The target is an anti-sigma factor antagonist from Virgisporangium.

Target sequence: MEFSITTRRLSGGVVEIVPHGEIDLETAPELRGAVDAAFAADEPALIRVDLSDVVFVDSVGISALVGGYHTAAIRGTRLVVTDPSEFVYKQLFISGVVGLFGSPRPRTPADGDTESPEPVG

Starting nanobody, numbered sequentially along the chain: QVQLVESGGGLVQPGGSLRLSCAASGFTLSDYIASWVRQAPGEGFEWVSSILPSGIALDGDSAKGRFTTSRDDAKNTLYLQMSNLQPEDTGVYYCATLGYSSRRRPEYSWGQGTQVTVSS

Backbone model:
């Protein structure tokens, strides 16, 4: 039970959602719920999903973020992602969501690799 | 086991069309995010397009209005229909997939690439 989400309401209408651990089939609904809950009081100006403590994300996790992005966009709120590890950034890049989420930079610069995928990191 | 094989590249004139194919084996393609990525000579990788398991398509700026990404589940194959090709579209086009894994790091695969050359 290492997964958790910290939500902070910052100045300027920013809601910061900080998942900890792995974003996958089991935990993606919790992340989506946190995005939805950001609208519970006031419409935020920005939702920022801080991935600095996320060690793993897969296709289910990315799909949940895309869903959250679309929900926010319907309400006029932008959703961005920040501070992915180099490993997580590769998943975002290969999935095509880097631009959608505000073009986050990995903590260590990295591009996609033409070599074989590394299923074990 | 798991393989992605791109085909359909070649030499075309500006304004021409190509259809790239990516045949997947060893896994069900529609369970994965499936993407086209390209690399021009001497440059880094550029994401072209993706299709999510749900069928939602995401297109890069270079692809909008000219390229269509589709997935044929019966053939387990990803397609990129390219039209109005220009010299700046020249590069190696790769098929890449991202799945889920409950036990290990995200599984992704890359194909060997297929060369597209647009030249008069």
């Amino acid at each position: 039970m290492e997964f958790s989400i910290t939500t902070r309401r910052l100045s300027g209408g920013v809601v910061e959602i900080v998942p900890h651990g792995e974003i996958d089939l089991e935990t993606a609904p919790e992340l989506r719920g946190a995005v939805d809950a950001a609208f519970a009081a006031d419409e935020p100006a920005l939702i920022r999903v801080d991935l600095s403590d996320v060690v793993f994300v897969d296709s289910v996790g990315i799909s949940a973020l895309v869903g959250g992005y679309h929900t926010a966009a319907i309400r006029g709120t932008r959703l961005v992602v920040t501070d992915p590890s180099e490993f997580v950034y590769k998943q975002l890049f290969i999935s095509g969501v880097v631009g959608l989420f505000g073009s986050p930079r990995p903590r260590t610069p990295a591009d996609g690799d033409t070599e074989s995928p590394e299923p074990v990191g | 086991q798991v393989q992605l094989v791109e085909s359909g590249g070649g030499l075309v004139q500006p304004g021409g069309s190509l259809r790239l194919s990516c045949a997947a084996s060893g896994f069900t393609l529609s369970d994965y995010i499936a993407s086209w990525v390209r690399q021009a000579p001497g440059e880094g990788f550029e994401w072209v397009s993706s299709i999510l398991p749900s069928g939602i398509a995401l297109d890069g700026d270079s692809a909008k209005g000219r390229f269509t990404t589709s997935r044929d589940d019966a053939k387990n194959t990803l397609y990129l229909q390219m039209s109005n090709l220009q010299p700046e579209d020249t590069g190696v086009y790769y098929c890449a997939t991202l799945g889920y894994s409950s036990r290990r790091r995200p599984e992704y695969s890359w194909g060997q690439g297929t060369q597209v050359t647009v030249s008069s």

All structures and outcomes here come from computation, and none has been confirmed by experiment.

Is swapping the binder's Ile33 to Val, Ser35 to Met and Tyr108 to Arg likely to harm binding?

Prediction: Yes, likely very harmful. In the starting design, our parent, Ile33 of CDR1 packs against the target's Ser59, Ile62 and Ser95. Ser35 hydrogen bonds to the backbone of target Ile94, and Tyr108 of CDR3 rests on that same residue. The variant has no reliable pose, and with three contacting residues changed, the blame cannot be assigned.

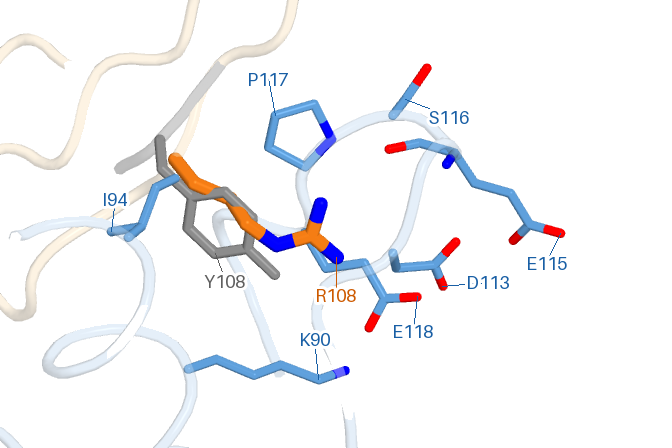
Tyr108 to Arg, laid onto the parent's pose near target Lys90, Ile94 and Glu118, with the old side chain gray, the new one orange and target residues blue. In every panel, a dashed line is a polar contact in that particular model; the description keeps to bonds found in a majority of the models.

Where does a variant with binder Arg105 to Val land relative to the parent?

Prediction: On par. Arg105, in CDR3, packs on target Phe87, whereas the shorter valine only grazes Phe56 and Phe87. That packing seems to contribute little, and the parent is kept.

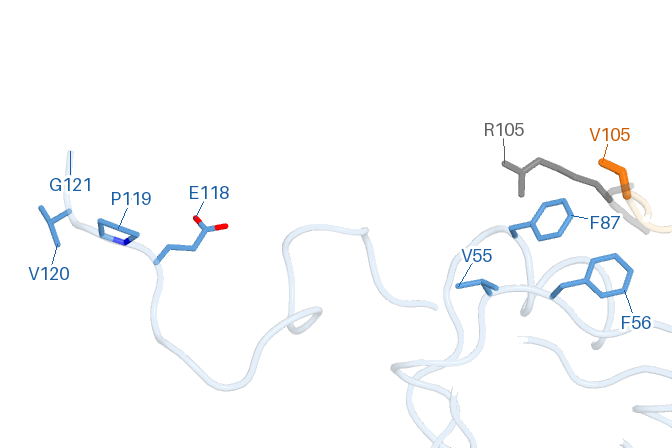
Arg105 to Val, with target Phe56, Phe87 and Glu118.

What would you expect from swapping the binder's Ile33 to Arg, Arg105 to Tyr and Tyr108 to Leu?

Prediction: Expect much weaker binding. No convincing complex forms. A long, charged arginine may suit the spot beside target Ile62 poorly, but the side chains on target Phe87 and Ile94 change too.

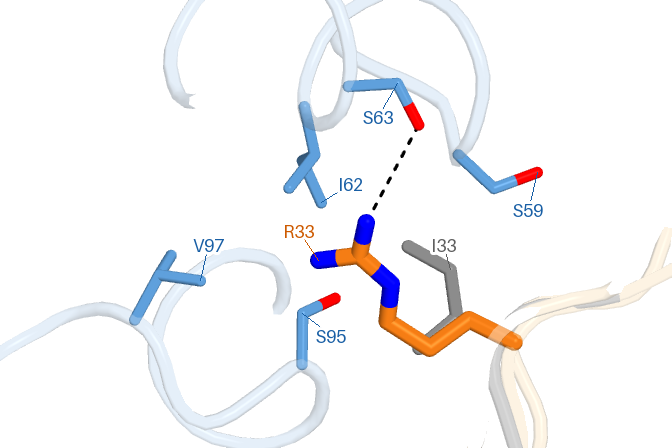
Ile33 to Arg, with target Ser59, Ile62 and Ser95.

Are the binder swaps Ser50 to Tyr, Tyr108 to Phe and Ser109 to Asn likely to be harmful?

Prediction: Yes, severely so. Ser50, in CDR2, hydrogen bonds to the backbone of target Ser95, and a tyrosine ring could hardly hold its hydroxyl in the same place. Phe108 keeps an aromatic ring, and Ser109 has no regular contact to lose. Position 50 is thus a suspect, though the pose is too uncertain to tell.

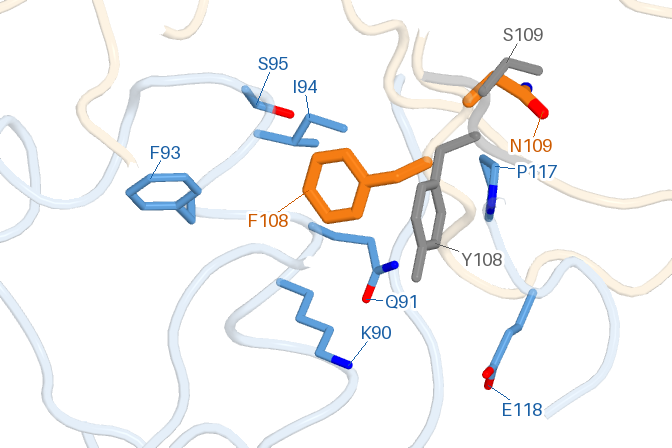
Tyr108 to Phe and Ser109 to Asn, laid onto the parent's pose near target Lys90, Gln91 and Ile94.

Where does the binder land with Asp31 to Gly, Ile33 to Val and Ser35 to Lys?

Prediction: Far below the parent, with no dependable pose. All three swaps lie in CDR1, where Asp31 only brushes target Ser59. As in the first variant, Ile33 shrinks and a long side chain replaces the serine bonded to target Ile94. Either change could be costly.

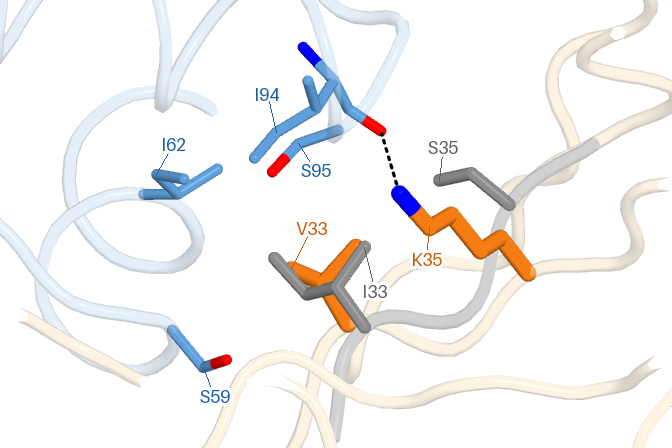
Ile33 to Val and Ser35 to Lys, with target Ser59, Ile62, Ile94 and Ser95.

What should we expect from Ser50 to Gly, Leu52 to Gln and Arg104 to Lys in the binder?

Prediction: Weaker binding, likely. Leu52 and Arg104 make only glancing contact with target Ser63 and Phe56, respectively. Glycine removes the hydroxyl that bonds to target Ser95, a plausible cause, but the swaps come together and leave the pose unresolved.

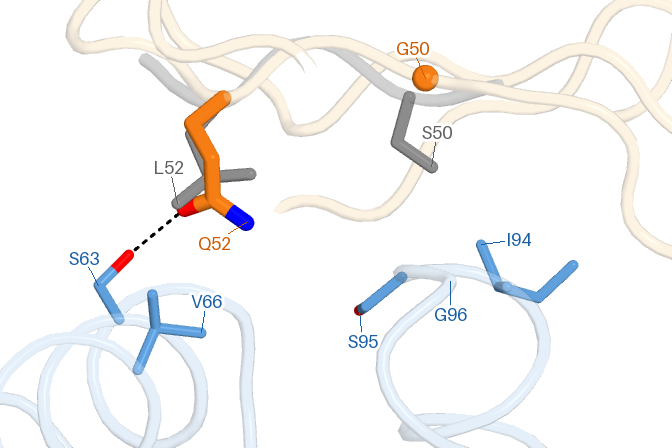
Ser50 to Gly and Leu52 to Gln, with target Ser63, Val66 and Ser95.

Is changing the binder's Asp31 to Ser, Ser50 to Asp and Pro106 to Lys likely to hurt?

Prediction: Yes, likely a great deal. Pro106 of CDR3 nestles against target Phe56, Phe87 and Gln91, so lysine brings charge and flexibility to a largely aromatic patch. Aspartate at 50 cannot ordinarily donate a hydrogen bond as serine does. Both explanations are inferences, since the variant finds no clear placement.

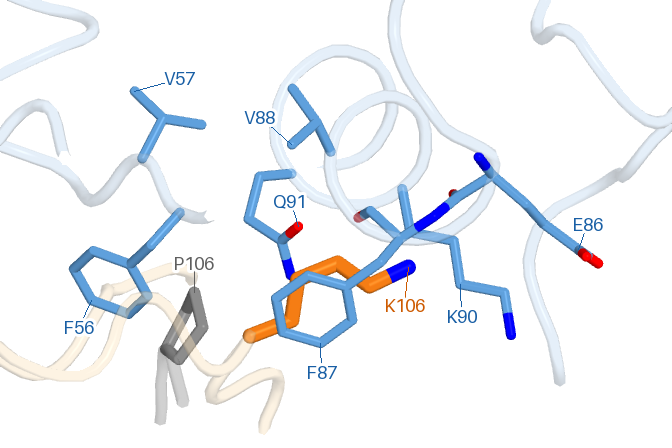
Pro106 to Lys, laid onto the parent's pose near target Phe56, Phe87 and Gln91.

Where do the binder's CDR3 swaps Ala96 to Gly, Gly99 to Asp and Arg105 to Lys leave it?

Prediction: Far below the parent, and without a trustworthy pose. Glycine deletes the methyl group that Ala96 sets against target Ile94. Gly99 bonds backbone to backbone with target Ser59, an approach that a side chain might obstruct. Since position 105 tolerates valine, the other two swaps look more suspect.

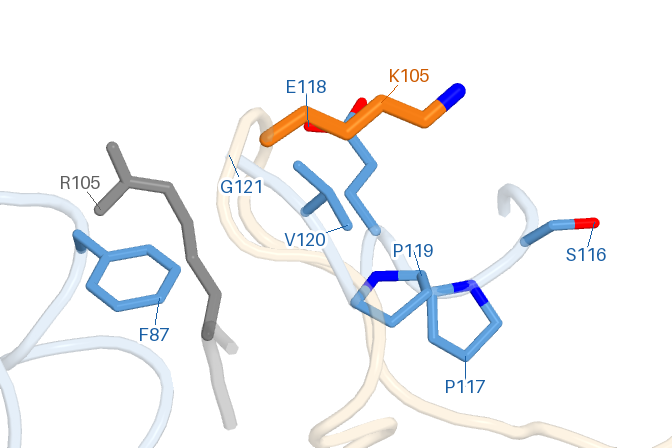
Arg105 to Lys, laid onto the parent's pose near target Phe87 and Glu118.

What would you expect if the binder took Ser35 to Thr, Leu98 to Gln and Tyr108 to Ser?

Prediction: Expect much weaker binding. Leu98, in CDR3, packs against target Ser59, Gln91 and Ile94, and glutamine makes that position polar. All three original residues contact Ile94, so their combined replacement may undo its grip, although no credible complex emerges to show how.

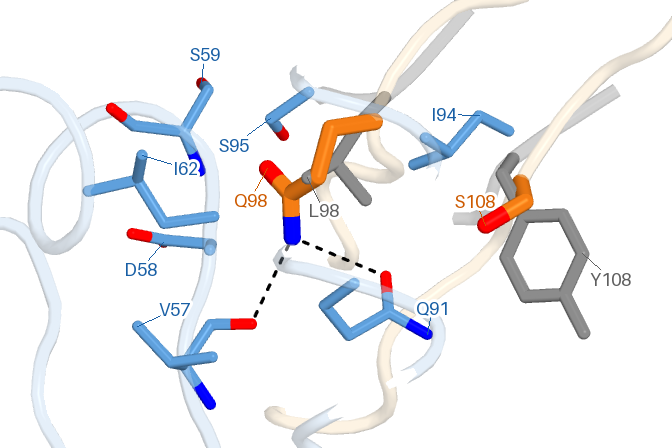
Leu98 to Gln and Tyr108 to Ser, with target Ser59, Gln91 and Ile94.

Are Ile33 to Phe, Thr97 to Ala and Pro106 to Asp likely to harm the binder?

Prediction: Yes, likely harmful, with the pose again in doubt. Thr97 of CDR3 has no consistent target contact. Phenylalanine may crowd the space by target Ile62, or aspartate may sit badly against target Phe56 and Phe87. The starting design remains the parent.

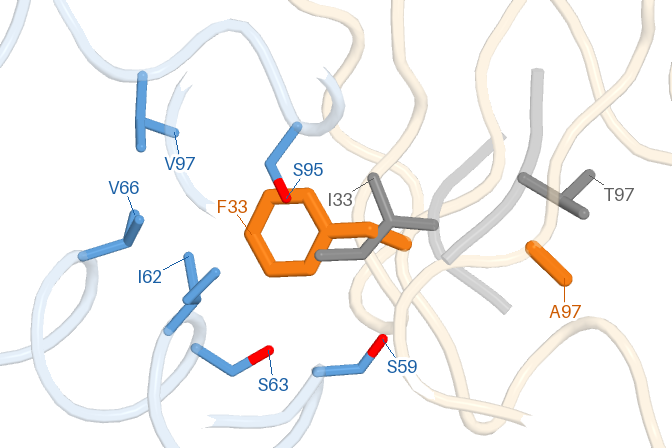
Ile33 to Phe and Thr97 to Ala, with target Ser59, Ile62 and Ser95.

Where does the variant with binder Tyr100 to Ser land?

Prediction: Above the parent. Tyr100, in CDR3, packs on target Val60. Serine instead lies against target Asp58 and hydrogen bonds through its own backbone to target Ser59. The smaller side chain probably lets the loop settle closer to the start of this target helix. This variant becomes the parent.

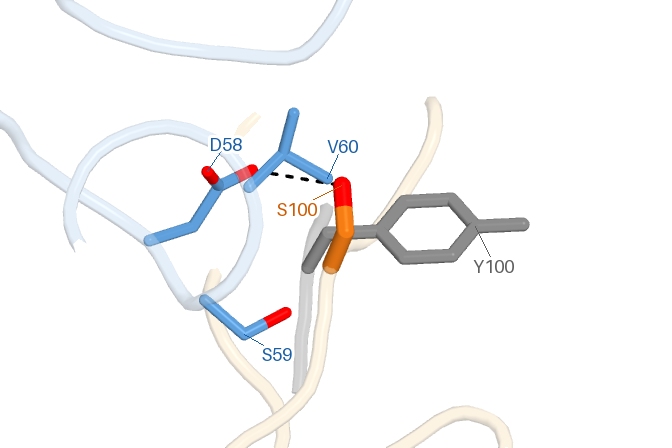
Tyr100 to Ser, with target Asp58, Ser59 and Val60.

What do you expect from the binder swaps Tyr32 to Arg, Glu107 to Val and Tyr108 to Thr?

Prediction: Stronger binding, probably. Positions 32 in CDR1 and 107 in CDR3 lack sustained target contact before and after. Tyr108 packs on target Gln91 and Ile94, while threonine keeps only Ile94, so an aromatic ring is apparently unnecessary here. The contacts do not explain the gain, and all three swaps are carried forward.

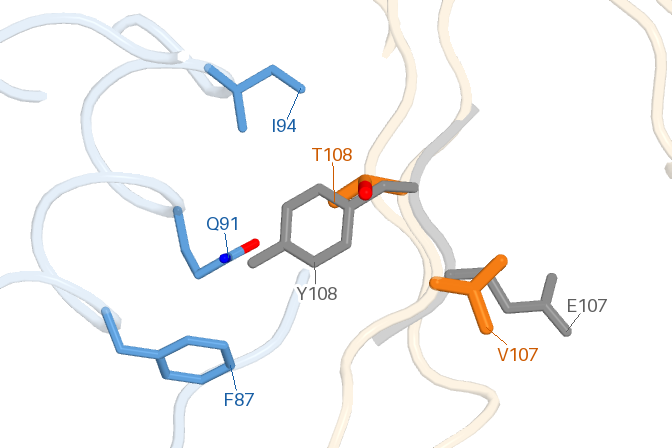
Tyr108 to Thr and Glu107 to Val, with target Phe87, Gln91 and Ile94.

Is binder Gly99 to Leu likely to be harmful?

Prediction: Yes, likely harmful. The backbone hydrogen bond from position 99 to target Ser59 disappears, and binder Leu98 stops packing on that serine. A new bond to Ser59 from the backbone of binder Ile33 does not compensate. This single swap suggests that the loop needs glycine's small size or flexibility, which also fits the earlier variant containing Asp99.

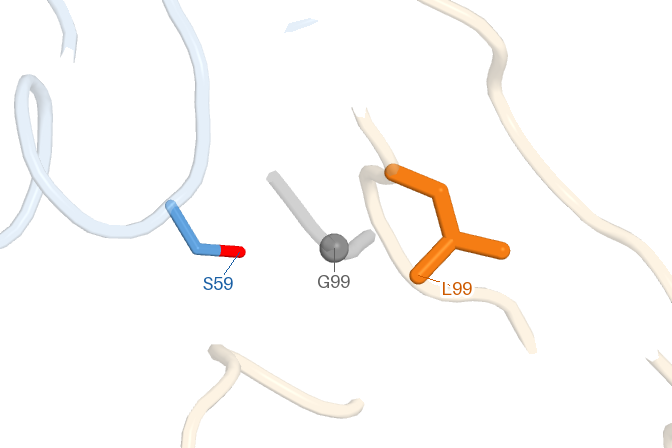
Gly99 to Leu, with target Ser59.

Where does binder Arg104 to Lys land on its own?

Prediction: On par with the parent, which stays. The positive charge is preserved, and neither side chain holds a steady target contact in this setting. Lysine therefore seems an unlikely cause of the earlier loss alongside binder Gly50 and Gln52, though the parent has since changed.

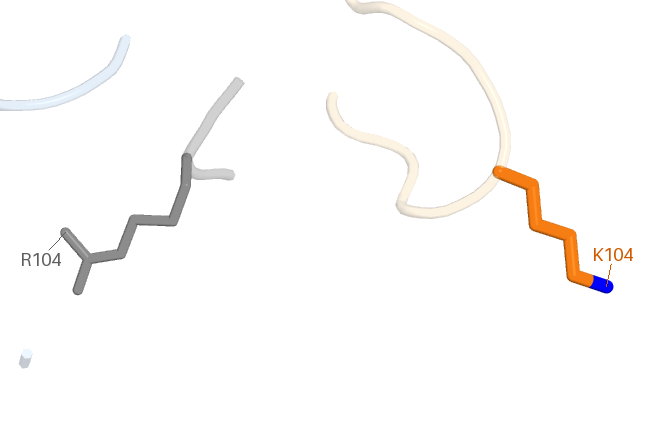
Arg104 to Lys, with the old binder laid onto the new pose and no target residue near enough to draw.

What would you expect from Ile56 to Leu and Arg103 to Met in the binder?

Prediction: Expect stronger binding, probably. In CDR2, Ile56 skims target His70, and leucine skims target Val66 as well. Position 103 in CDR3 has no lasting contact either way. Elsewhere, the backbones of binder Ile33 and Leu98 gain hydrogen bonds to target Ser59, and binder Ser35 gains packing on target Ile94 as binder Ala96 loses it. The benefit may come from this reseating, and neither swap can be credited alone. Both enter the new parent.

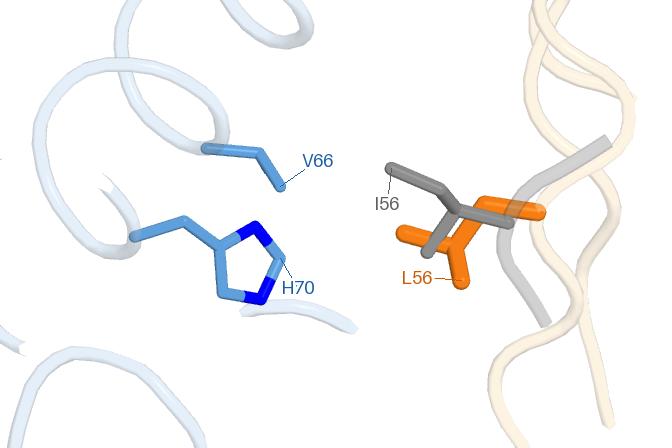
Ile56 to Leu, with target Val66 and His70.

Are the binder's CDR2 swaps Pro53 to Leu and Ala57 to Thr likely to do harm?

Prediction: No, likely neutral. Pro53 hardly reaches target Ser63, whereas leucine packs on target Ser59 and Val60. Position 57 makes no steady contact with either side chain. The added packing brings no clear gain, so neither swap is kept.

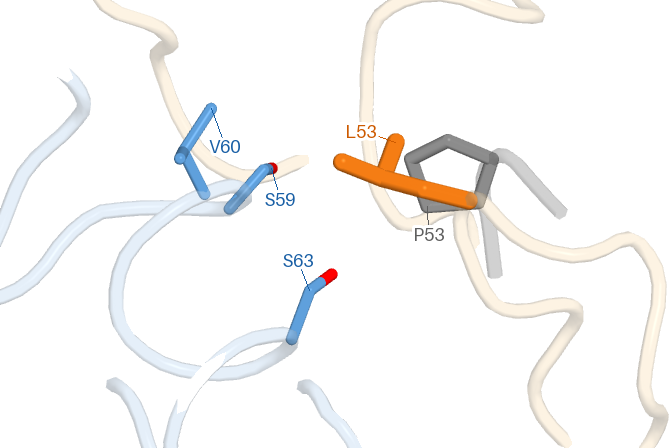
Pro53 to Leu, from the paired swap, with target Ser59, Val60 and Ser63.

Where does binder Pro53 to Leu land by itself?

Prediction: On par, and the parent stands. Leucine again meets target Ser59 and Val60, so Thr57 does not appear to have masked a benefit. Perhaps the new packing only offsets the loss of proline's rigidity.

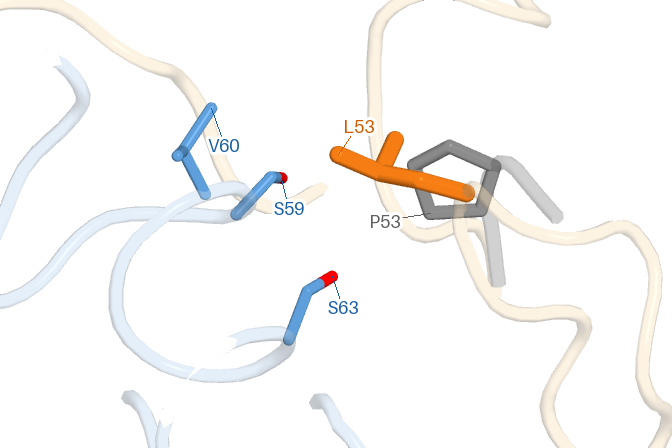
Pro53 to Leu alone, with target Ser59, Val60 and Ser63.

What would you expect from swapping the binder's Ser50 to Ile and Arg104 to Val?

Prediction: Expect much weaker binding. In this parent, Ser50 hydrogen bonds to the backbones of target Ile94 and Ser95. Arg104 now forms salt bridges with target Glu22 and Asp24 and packs on target Phe56. Isoleucine packs on target Val66 and Val97 instead, while Val104 loses touch with the target.

The pose shifts as well. Binder Ser35 moves its hydrogen bond from target Ile94 to Ser95, and binder Trp47 reaches target Leu100. Binder Ile33 gains target Ser63 but loses its bond to Ser59 and its packing on Ser95. New nonpolar contacts seem a poor exchange for the polar anchors, though the two swaps cannot be separated.

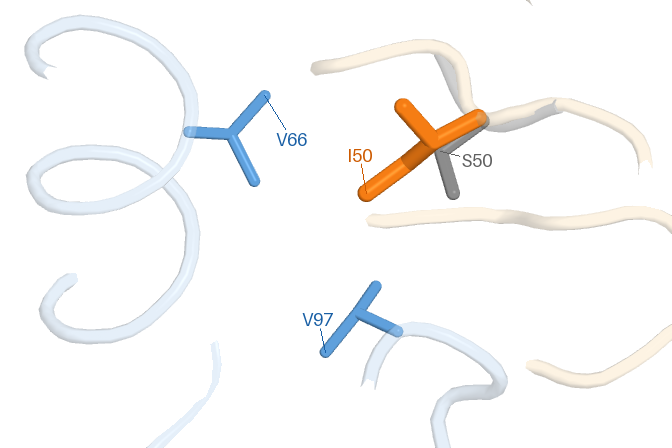
Ser50 to Ile, with the old binder laid onto the new pose near target Val66 and Val97.

The best design overall carries Tyr32 to Arg, Ile56 to Leu, Tyr100 to Ser, Arg103 to Met, Glu107 to Val and Tyr108 to Thr. It is predicted to bind far better than the start, with a confidently modelled interface.

Final sequence: QVQLVESGGGLVQPGGSLRLSCAASGFTLSDRIASWVRQAPGEGFEWVSSILPSGLALDGDSAKGRFTTSRDDAKNTLYLQMSNLQPEDTGVYYCATLGSSSMRRPVTSWGQGTQVTVSS

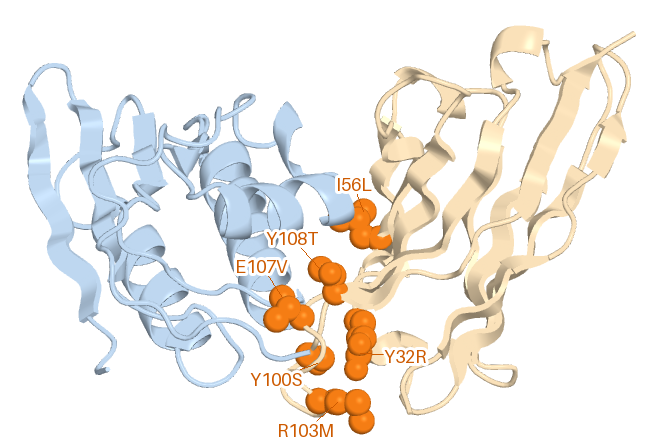
The whole final complex, with the target pale blue, the binder pale orange and side chains that differ from the start as orange spheres.

So what does this target want from a binder? The predictions favor a close fit around two helical sites. At target Ile94 and Ser95, they favor small hydroxyl side chains, binder Ser35 and Ser50, bonding to the target backbone. Binder Leu98, Thr108 and Trp110 pack on Ile94, while the framework's Phe45 and Trp47 cover target Phe93. At target Ser59, they favor backbone hydrogen bonds from binder Ile33, Leu98 and Gly99, with aliphatic side chains at 33 and 98, glycine at 99 and serine over tyrosine at 100.

Around these sites, the best model sets nonpolar binder Val107 against target Phe56 and Phe87, and binder Leu52 against target Val66. Positively charged binder Arg104 meets target Glu22 and Asp24, although that pairing is never tested alone.

The predictions argue against bulk at binder position 99, and offer no reward for extra packing at 53. Every variant that replaces binder Ile33, Ser35, Ser50, Leu98 or Pro106 fares worse, so these are best left in place, bearing in mind that each is changed only in combination with other swaps.